Nanobody design against a Streptomyces LexA family protein

The target is a LexA family protein from an unclassified Streptomyces, possibly a single domain of it.

Target sequence: MGCVIRLTARRLQILETITAHVAAHGVGPSIRELGGAVGLTSSSSVAHQLTQLERGGCLVRTGRAWSTAELTATAVRRLAASR

Starting nanobody, numbered sequentially along the chain: EVQLVESGGGLVQPGGSLRLSCAASGSISGAIVQAWYRQAPGKGRELVAGINSNGGTFYADSVKGRFTISRDNAKNTLYLQMNSLRPEDTAVYYCAFPIVDVRRAKIITYWGQGTLVTVSS

Computed backbone of the complex, before any changes:
């Protein structure tokens, strides 16, 4: 059972923005792209949220960069339920 | 099944404005984001603007302050108001809705056919 952490409005927005970016580019956004898109004021705040989502089982990375992050199947189901 | 039809593209002078529409048919209740994308000649497709499930909007840096995304839930229509257009905004514009297929735990993205915007003097 993955992705059991609290999905705050900010975390939902991050997951949704990753989804939109992947649809266009085939990869997720960089930290800078994501911060700009969701209105976070610092890269460390963006990185912190991404780390919490990964540790919480909502994202997995296929490489070292955050652009390689993908939503887990459980995260996808939680996005459907949160609507 | 969702069908998306874009309209409102055309030829416009630099500094001009256009409003794009994306009419959706079918159920969009599973859409986790509603977004506009564009593809310039010889370039890859890029995300332009989107509306998240909670109504929050986001924009690519290149269009912030000039473009405004909105939707009319009663008409099932997504809009993109484009002001202060520049030649580099020339592209085919697409709307797309990533939708969760709950049974497969997958996101399926439905795309419109695109509408051409040309910004030229």
């Amino acid at each position: 059972m993955g992705c059991v952490i609290r999905l705050t409005a900010r975390r939902l927005q991050i997951l949704e923005t990753i989804t939109a970016h992947v649809a266009a580019h085939g990869v997720g956004p960089s930290i800078r792209e994501l911060g700009g898109a969701v209105g976070l004021t610092s890269s460390s705040s963006v990185a912190h949220q991404l780390t919490q989502l990964e540790r919480g089982g909502c994202l997995v990375r296929t490489g070292r960069a955050w652009s390689t992050a993908e939503l887990t199947a459980t995260a996808v189901r939680r996005l459907a339920a949160s609507r | 099944e969702v069908q998306l039809v874009e309209s409102g593209g055309g030829l416009v002078q630099p500094g001009g404005s256009l409003r794009l529409s994306c009419a959706a048919s079918g159920s969009i209740s599973g859409a986790i984001v509603q977004a506009w994308y564009r593809q310039a000649p010889g370039k890859g497709r890029e995300l332009v603007a989107g509306i998240n499930s909670n109504g929050g909007t986001f924009y690519a840096d290149s269009v912030k302050g000039r473009f405004t995304i909105s939707r009319d839930n009663a008409k099932n229509t997504l809009y993109l108001q484009m002001n202060s257009l520049r030649p580099e905004d020339t592209a085919v514009y697409y709307c797309a809705f990533p939708i969760v297929d709950v049974r497969r735990a997958k996101i399926i993205t439905y795309w419109g056919q695109g509408t051409l915007v040309t910004v030229s003097s």

All structures and binding outcomes here are computed predictions, with no experiments behind them.

Is a mutant with the binder replacements S29G and F58D worth synthesizing for tighter binding? No, it is predicted to bind far worse than the starting design, which remains the incumbent, or best design so far. In CDR1, the backbone of S29 hydrogen-bonds to target R83, while F58 in CDR2 rests against target A20 and A37. The mutant has no reliable pose. Aspartate probably suits those methyl groups poorly, though glycine may also loosen CDR1.

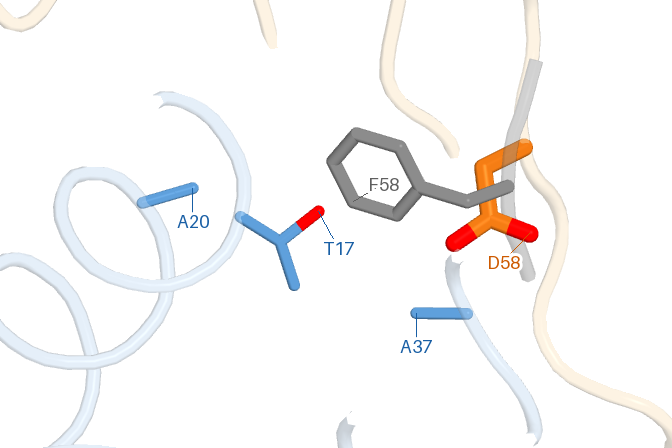
F58D near target T17, A20 and A37, with the old side chain gray, the new one orange and target residues blue. Throughout, dashed lines are the polar contacts of just the one model drawn; the description keeps to bonds found in a majority of the models.

Would a mutant with S53G and T109D outcompete the incumbent? No, it is expected to lose by a wide margin. S53 in CDR2 hydrogen-bonds to target E16 through both backbone and side chain, and lies against target R83. T109 in CDR3 only grazes target A23. The mutant cannot be placed with confidence, and the loss of the serine hydroxyl is one plausible reason.

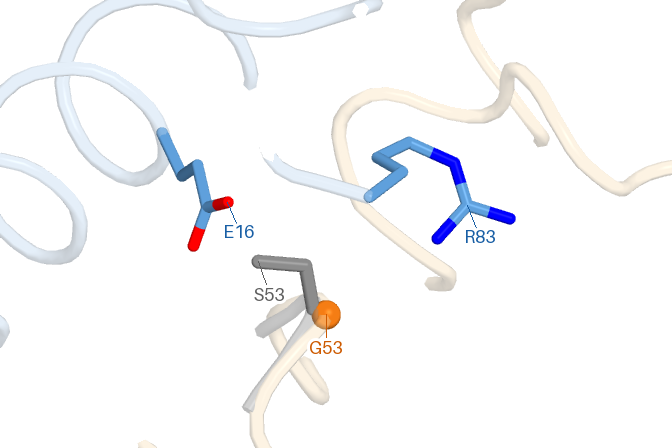
S53G laid onto the earlier design's pose, with target E16 and R83.

Do A105D and I107L make binding stronger or weaker? Much weaker, by prediction. In the incumbent's CDR3, A105 sits against target A73 and R77, and I107 against target T19 and V76. No dependable pose emerges for the mutant. Aspartate might seem a good partner for the arginine, but this snug site may not accommodate it, and leucine branches differently from isoleucine.

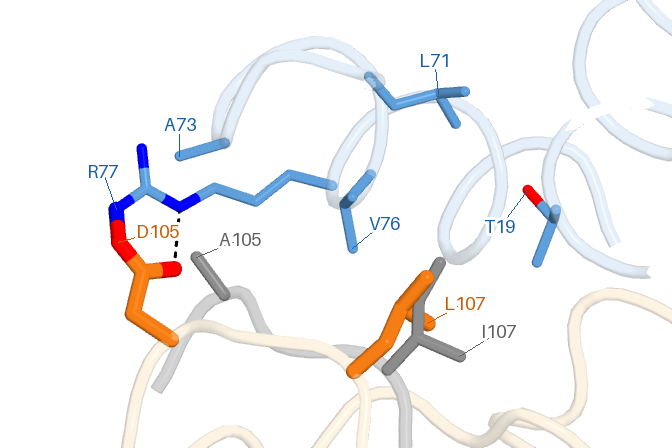
A105D and I107L near target T19, A73, V76 and R77.

Is it true that a mutant with F58H and K106I binds about as well as the incumbent? No, its modelled binding is far worse. Histidine puts a smaller, more polar ring where F58 covers target A20 and A37, while K106 in CDR3 merely brushes target V76. The mutant's placement is uncertain, but the result hints that a ring alone may not be enough at 58.

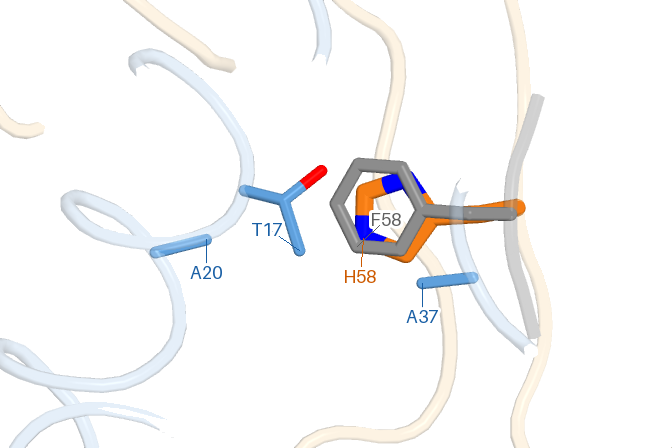
F58H near target T17, A20 and A37.

What do V33H and A105Q do to target engagement? They probably weaken it greatly. V33 in CDR1 lies against target E16, and A105 against target A73 and R77. Both give way to larger, polar side chains, and the mutant finds no convincing pose. Crowding at either site could account for that.

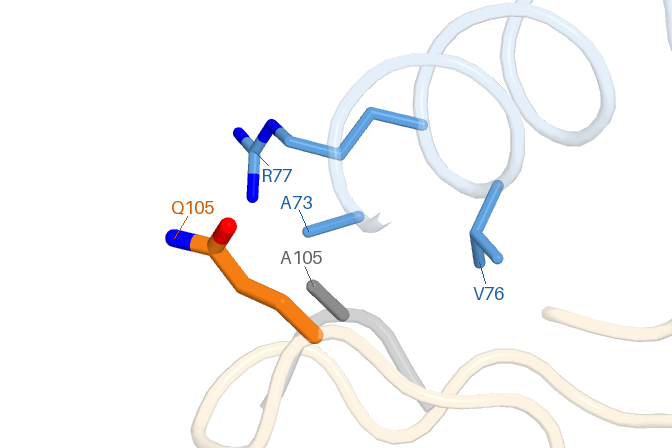
A105Q near target A73, V76 and R77.

Is binding preserved with I32Y and A105M? No, it is predicted to drop sharply. I32 in CDR1 nestles among target T19, L79 and R83, where a tyrosine would need more room. The mutant again has no trustworthy pose. Acidic, neutral polar and hydrophobic replacements for A105 have now all fared badly, which suggests a size limit, although each came with a second change.

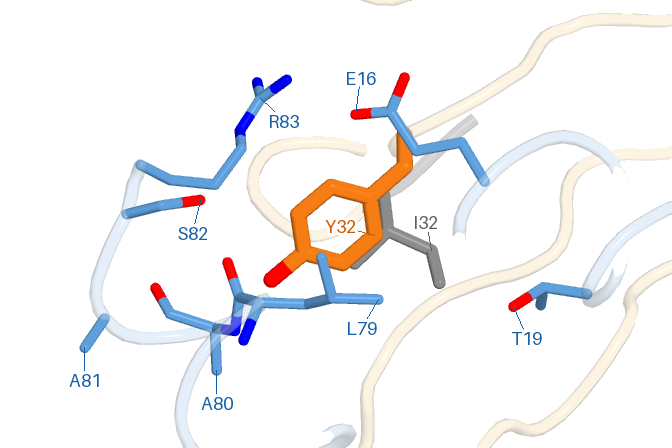
I32Y near target E16, T19, L79 and R83.

Is a mutant with I32R and V100A worth making? Yes, it is predicted to bind better, and it becomes the incumbent with both replacements. R32 keeps isoleucine's contact with target L79, gives up those with T19 and R83, and adds a salt bridge to target E16 and a hydrogen bond to the backbone of target S82. Arginine can both lie along a nonpolar surface and reach an acid. In CDR3, A100 still meets target A80 but no longer V76. Elsewhere, the backbone of binder R45 gains a hydrogen bond to target H25, while binder S29, A31 and K64 lose theirs. The salt bridge is an appealing explanation, but the smaller residue at 100 could matter as much.

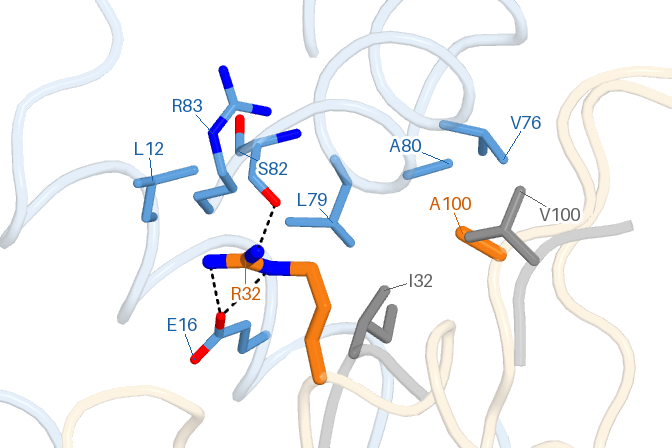
I32R and V100A near target E16, V76, L79, A80 and S82.

Would a mutant with S53E and N54S outcompete this incumbent? No, it would probably fall far behind. S53 hydrogen-bonds to target E16, and its CDR2 neighbor N54 touches target Q13. The mutant yields no credible pose. Glutamate at 53 would set one acid against another and, like the earlier glycine, it lacks the hydroxyl that E16 accepts a bond from.

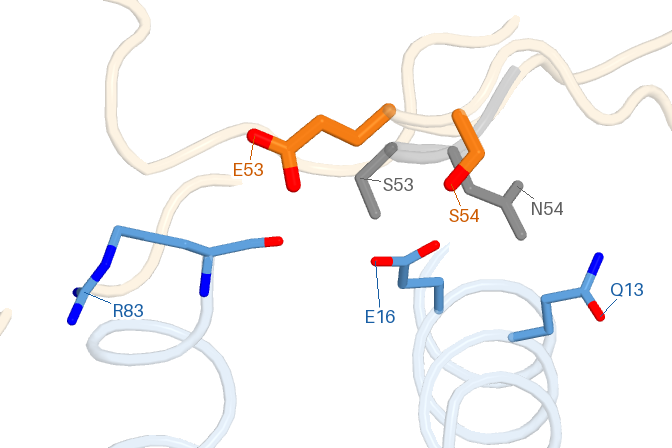
S53E and N54S laid onto the earlier design's pose, with target Q13, E16 and R83.

Is binding stronger or weaker with V33E and D101G? It is computed to be much weaker. V33 now touches target E16 and A20, whereas D101 in CDR3 only skims target V76. With no secure pose the cause stays open: glutamate could be repelled by E16, and glycine could make CDR3 too flexible.

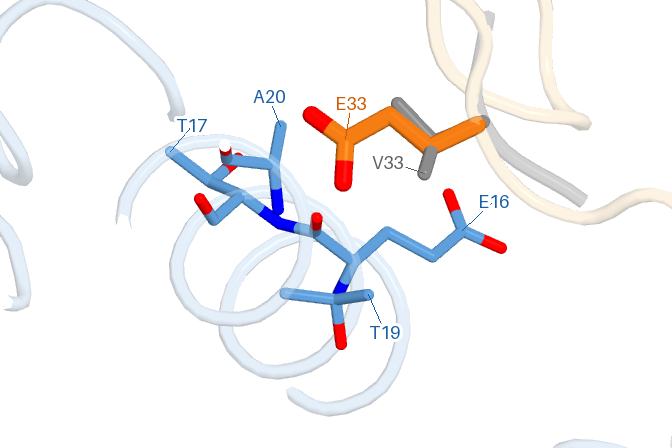
V33E laid onto the earlier design's pose, with target E16, T17, T19 and A20.

Is it true that N52H and N54D leave binding about the same? No, predicted binding improves, and both replacements pass into the new incumbent. In CDR2, H52 retains asparagine's contacts with target Q13 and E16, including the hydrogen bond to E16, and also bonds to the backbone of target A37. Its two ring nitrogens suit such bridging. D54 adds a hydrogen bond to target Q13, whose amide is a natural donor for a carboxylate. These gains appear to outweigh the loss of the binder R45 hydrogen bond and of F58's contacts with target T17 and A20.

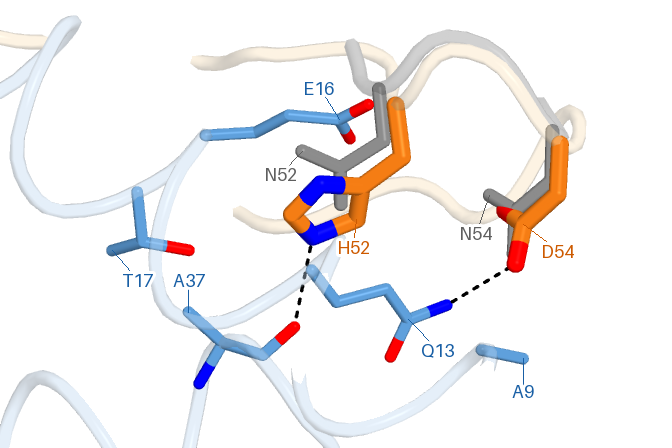
N52H and N54D near target Q13, E16, T17 and A37.

How do F58W and I107V affect engagement? It is expected to become far weaker. F58 rests on target A37, and I107 on target T19 and V76. Both replacements stay hydrophobic, yet the mutant cannot be positioned reliably. Tryptophan may be too bulky or valine too short, so shape seems to count as well as polarity.

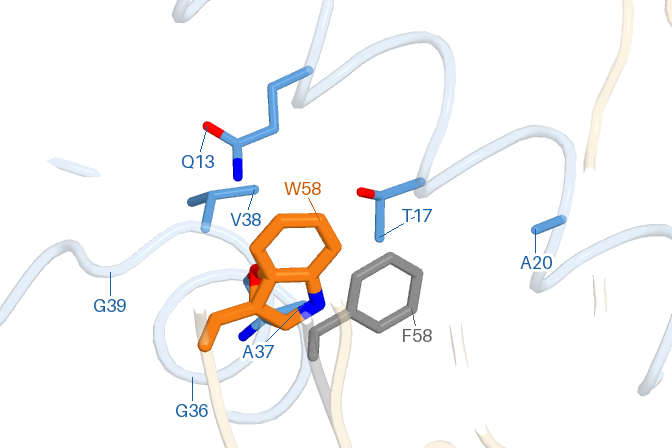
F58W near target T17, A20, A37 and V38.

Does binding survive H52F and P98H? Yes, it is predicted to be essentially unchanged, so the incumbent stays. F52 loses histidine's hydrogen bonds to target E16 and A37 but lies against target Q13, E16 and T17. In CDR3, H98 touches target T19 as proline did, and binder R32 gains a hydrogen bond to the backbone of target L79. Added packing may offset the lost bonds at 52, unless the other changes are compensating.

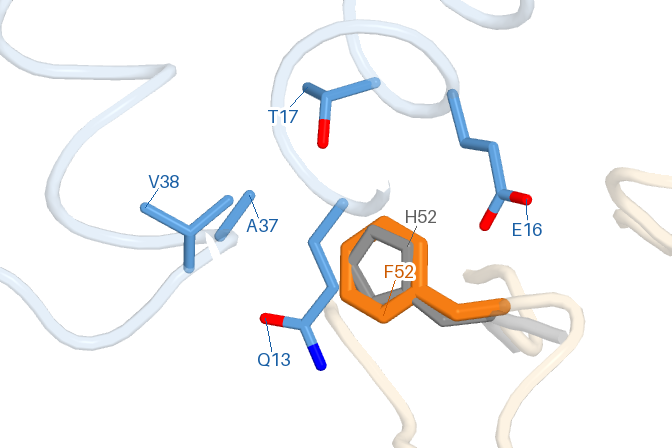
H52F near target Q13, E16, T17 and A37.

Is a mutant with V33L and F58L worth synthesizing? No, its predicted binding is far poorer. L33 still meets target E16 and A20, but L58 only just reaches target T17 and A37. Binder R32 loses its hydrogen bond to target S82, and framework L47 leaves target A20 and H21, although binder S29 gains a bond to target R83. Leucine may be too large at 33, or a poor substitute for the flat ring at 58.

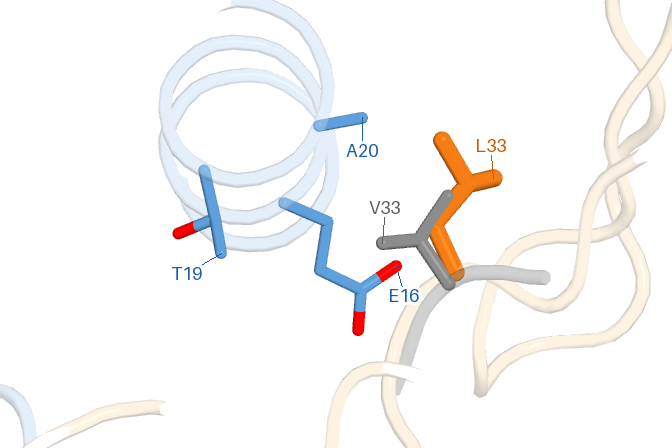
V33L near target E16, T19 and A20.

Would a mutant with R32S and P98N outcompete the incumbent? Yes, it is predicted to, and it takes over with both replacements. S32 simply touches target E16, giving up arginine's salt bridge, its contact with target L79 and its hydrogen bond to target S82. N98 meets target A20 where proline met T19. In the framework, W111 gains contact with target A24, while Y37 loses its hydrogen bond to the backbone of target A20 and L47 comes away from the target. The contacts do not readily explain the gain, but they show that this design can do without the salt bridge.

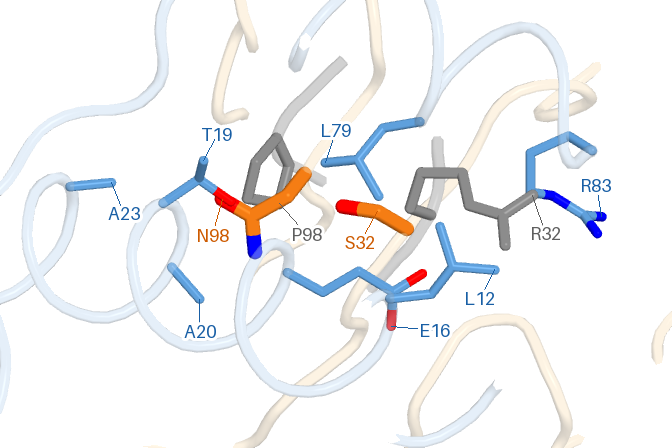
R32S and P98N near target E16, T19, A20 and L79.

Do V33N and H52F give stronger or weaker binding? Far weaker, according to the prediction. The pose shifts, and N33 keeps only a faint touch on target E16 and A20. F52 lies against target Q13 and E16 without histidine's hydrogen bonds, and binder D54 packs less well against Q13. Since H52F was tolerated before, suspicion falls on the polar residue at 33, though the surrounding design has changed too.

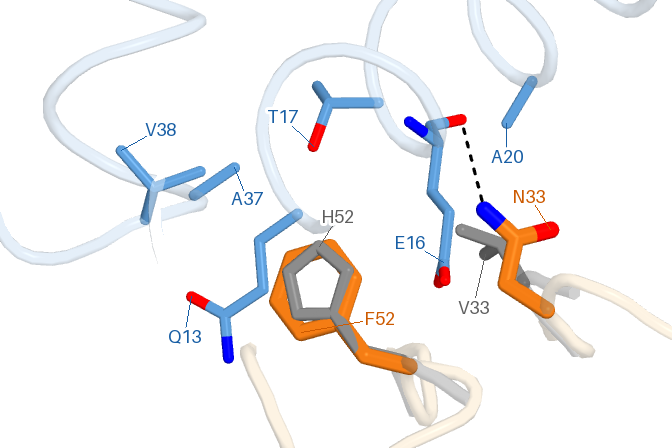
H52F and V33N near target Q13, E16, A20 and A37.

Is it true that a mutant with S32I and H52N is on a par with the incumbent? No, it is modelled to bind far worse, even though both residues are those of the starting design. I32 returns to target T19 and L79, and binder Y37 and L47 regain their contacts with target A20. N52 bonds to target E16 but not to A37. Meanwhile, binder V33 loses contact with E16, S53 loses its backbone bond to E16, and D54 loses its bond to target Q13. The restored packing apparently cannot make up for a weakened polar network.

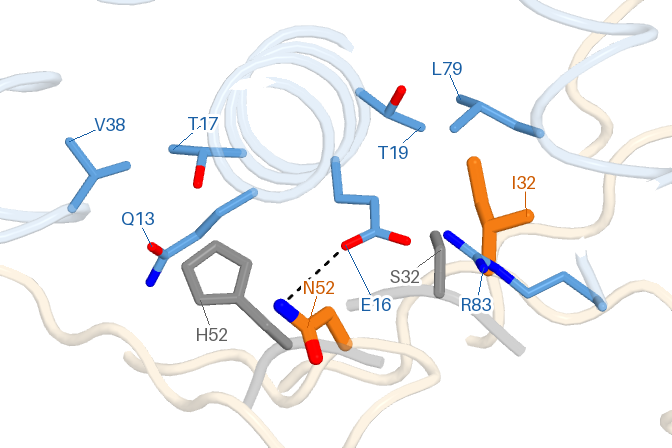
H52N and S32I near target Q13, E16, T19 and L79.

What happens to engagement with V33E and F58M? It probably falls steeply, leaving the incumbent in place. V33 sits against target E16 and A20, and F58 against target A37, but the mutant has no well-defined pose. Glutamate again brings a like charge toward E16, and flexible methionine may cover A37 less well than a rigid ring.

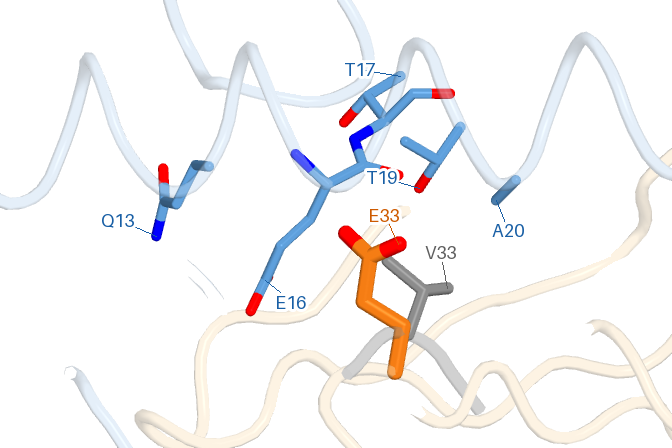
V33E laid onto the earlier design's pose, with target Q13, E16, T19 and A20.

The best design overall is the mutant that introduced R32S and P98N. Relative to the start it carries I32S, N52H, N54D, P98N and V100A. It is predicted to bind far better than the starting nanobody, and its interface is modelled with confidence.

Final sequence: EVQLVESGGGLVQPGGSLRLSCAASGSISGASVQAWYRQAPGKGRELVAGIHSDGGTFYADSVKGRFTISRDNAKNTLYLQMNSLRPEDTAVYYCAFNIADVRRAKIITYWGQGTLVTVSS

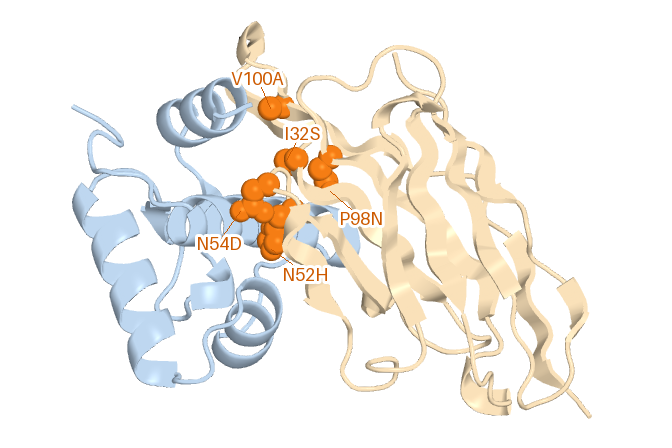
The whole final complex, with the target pale blue, the binder pale orange and side chains that differ from the start as orange spheres.

Because replacements always came in pairs, preferences at single positions are inferences. The predictions favor a polar network from CDR2 to the target's helical face: histidine at binder 52 linking target E16 with the A37 backbone, serine at 53 bonding to E16, and aspartate at 54 bonding to target Q13. Phenylalanine at 52 was tolerated in only one of its two settings. In CDR1, a small serine at 32 suffices, and the backbone of A31 bonds to target R83.

Around that network, the predictions favor closely fitted nonpolar side chains. Binder V33 meets target E16 and A20, F58 covers target A37, A105 sits against target A73 and R77, and I107 lies on target T19 and V76. Every mutant that altered one of these positions was predicted to bind far worse. Binder N98 on target A20, A100 and V102 on target A80, T109 on target A23, and framework Y37 and W111 on target A24 complete the interface. The changes to avoid are acids at 33 or 53 beside target E16, anything larger than alanine at 105, and even conservative-looking swaps at 33, 58 and 107.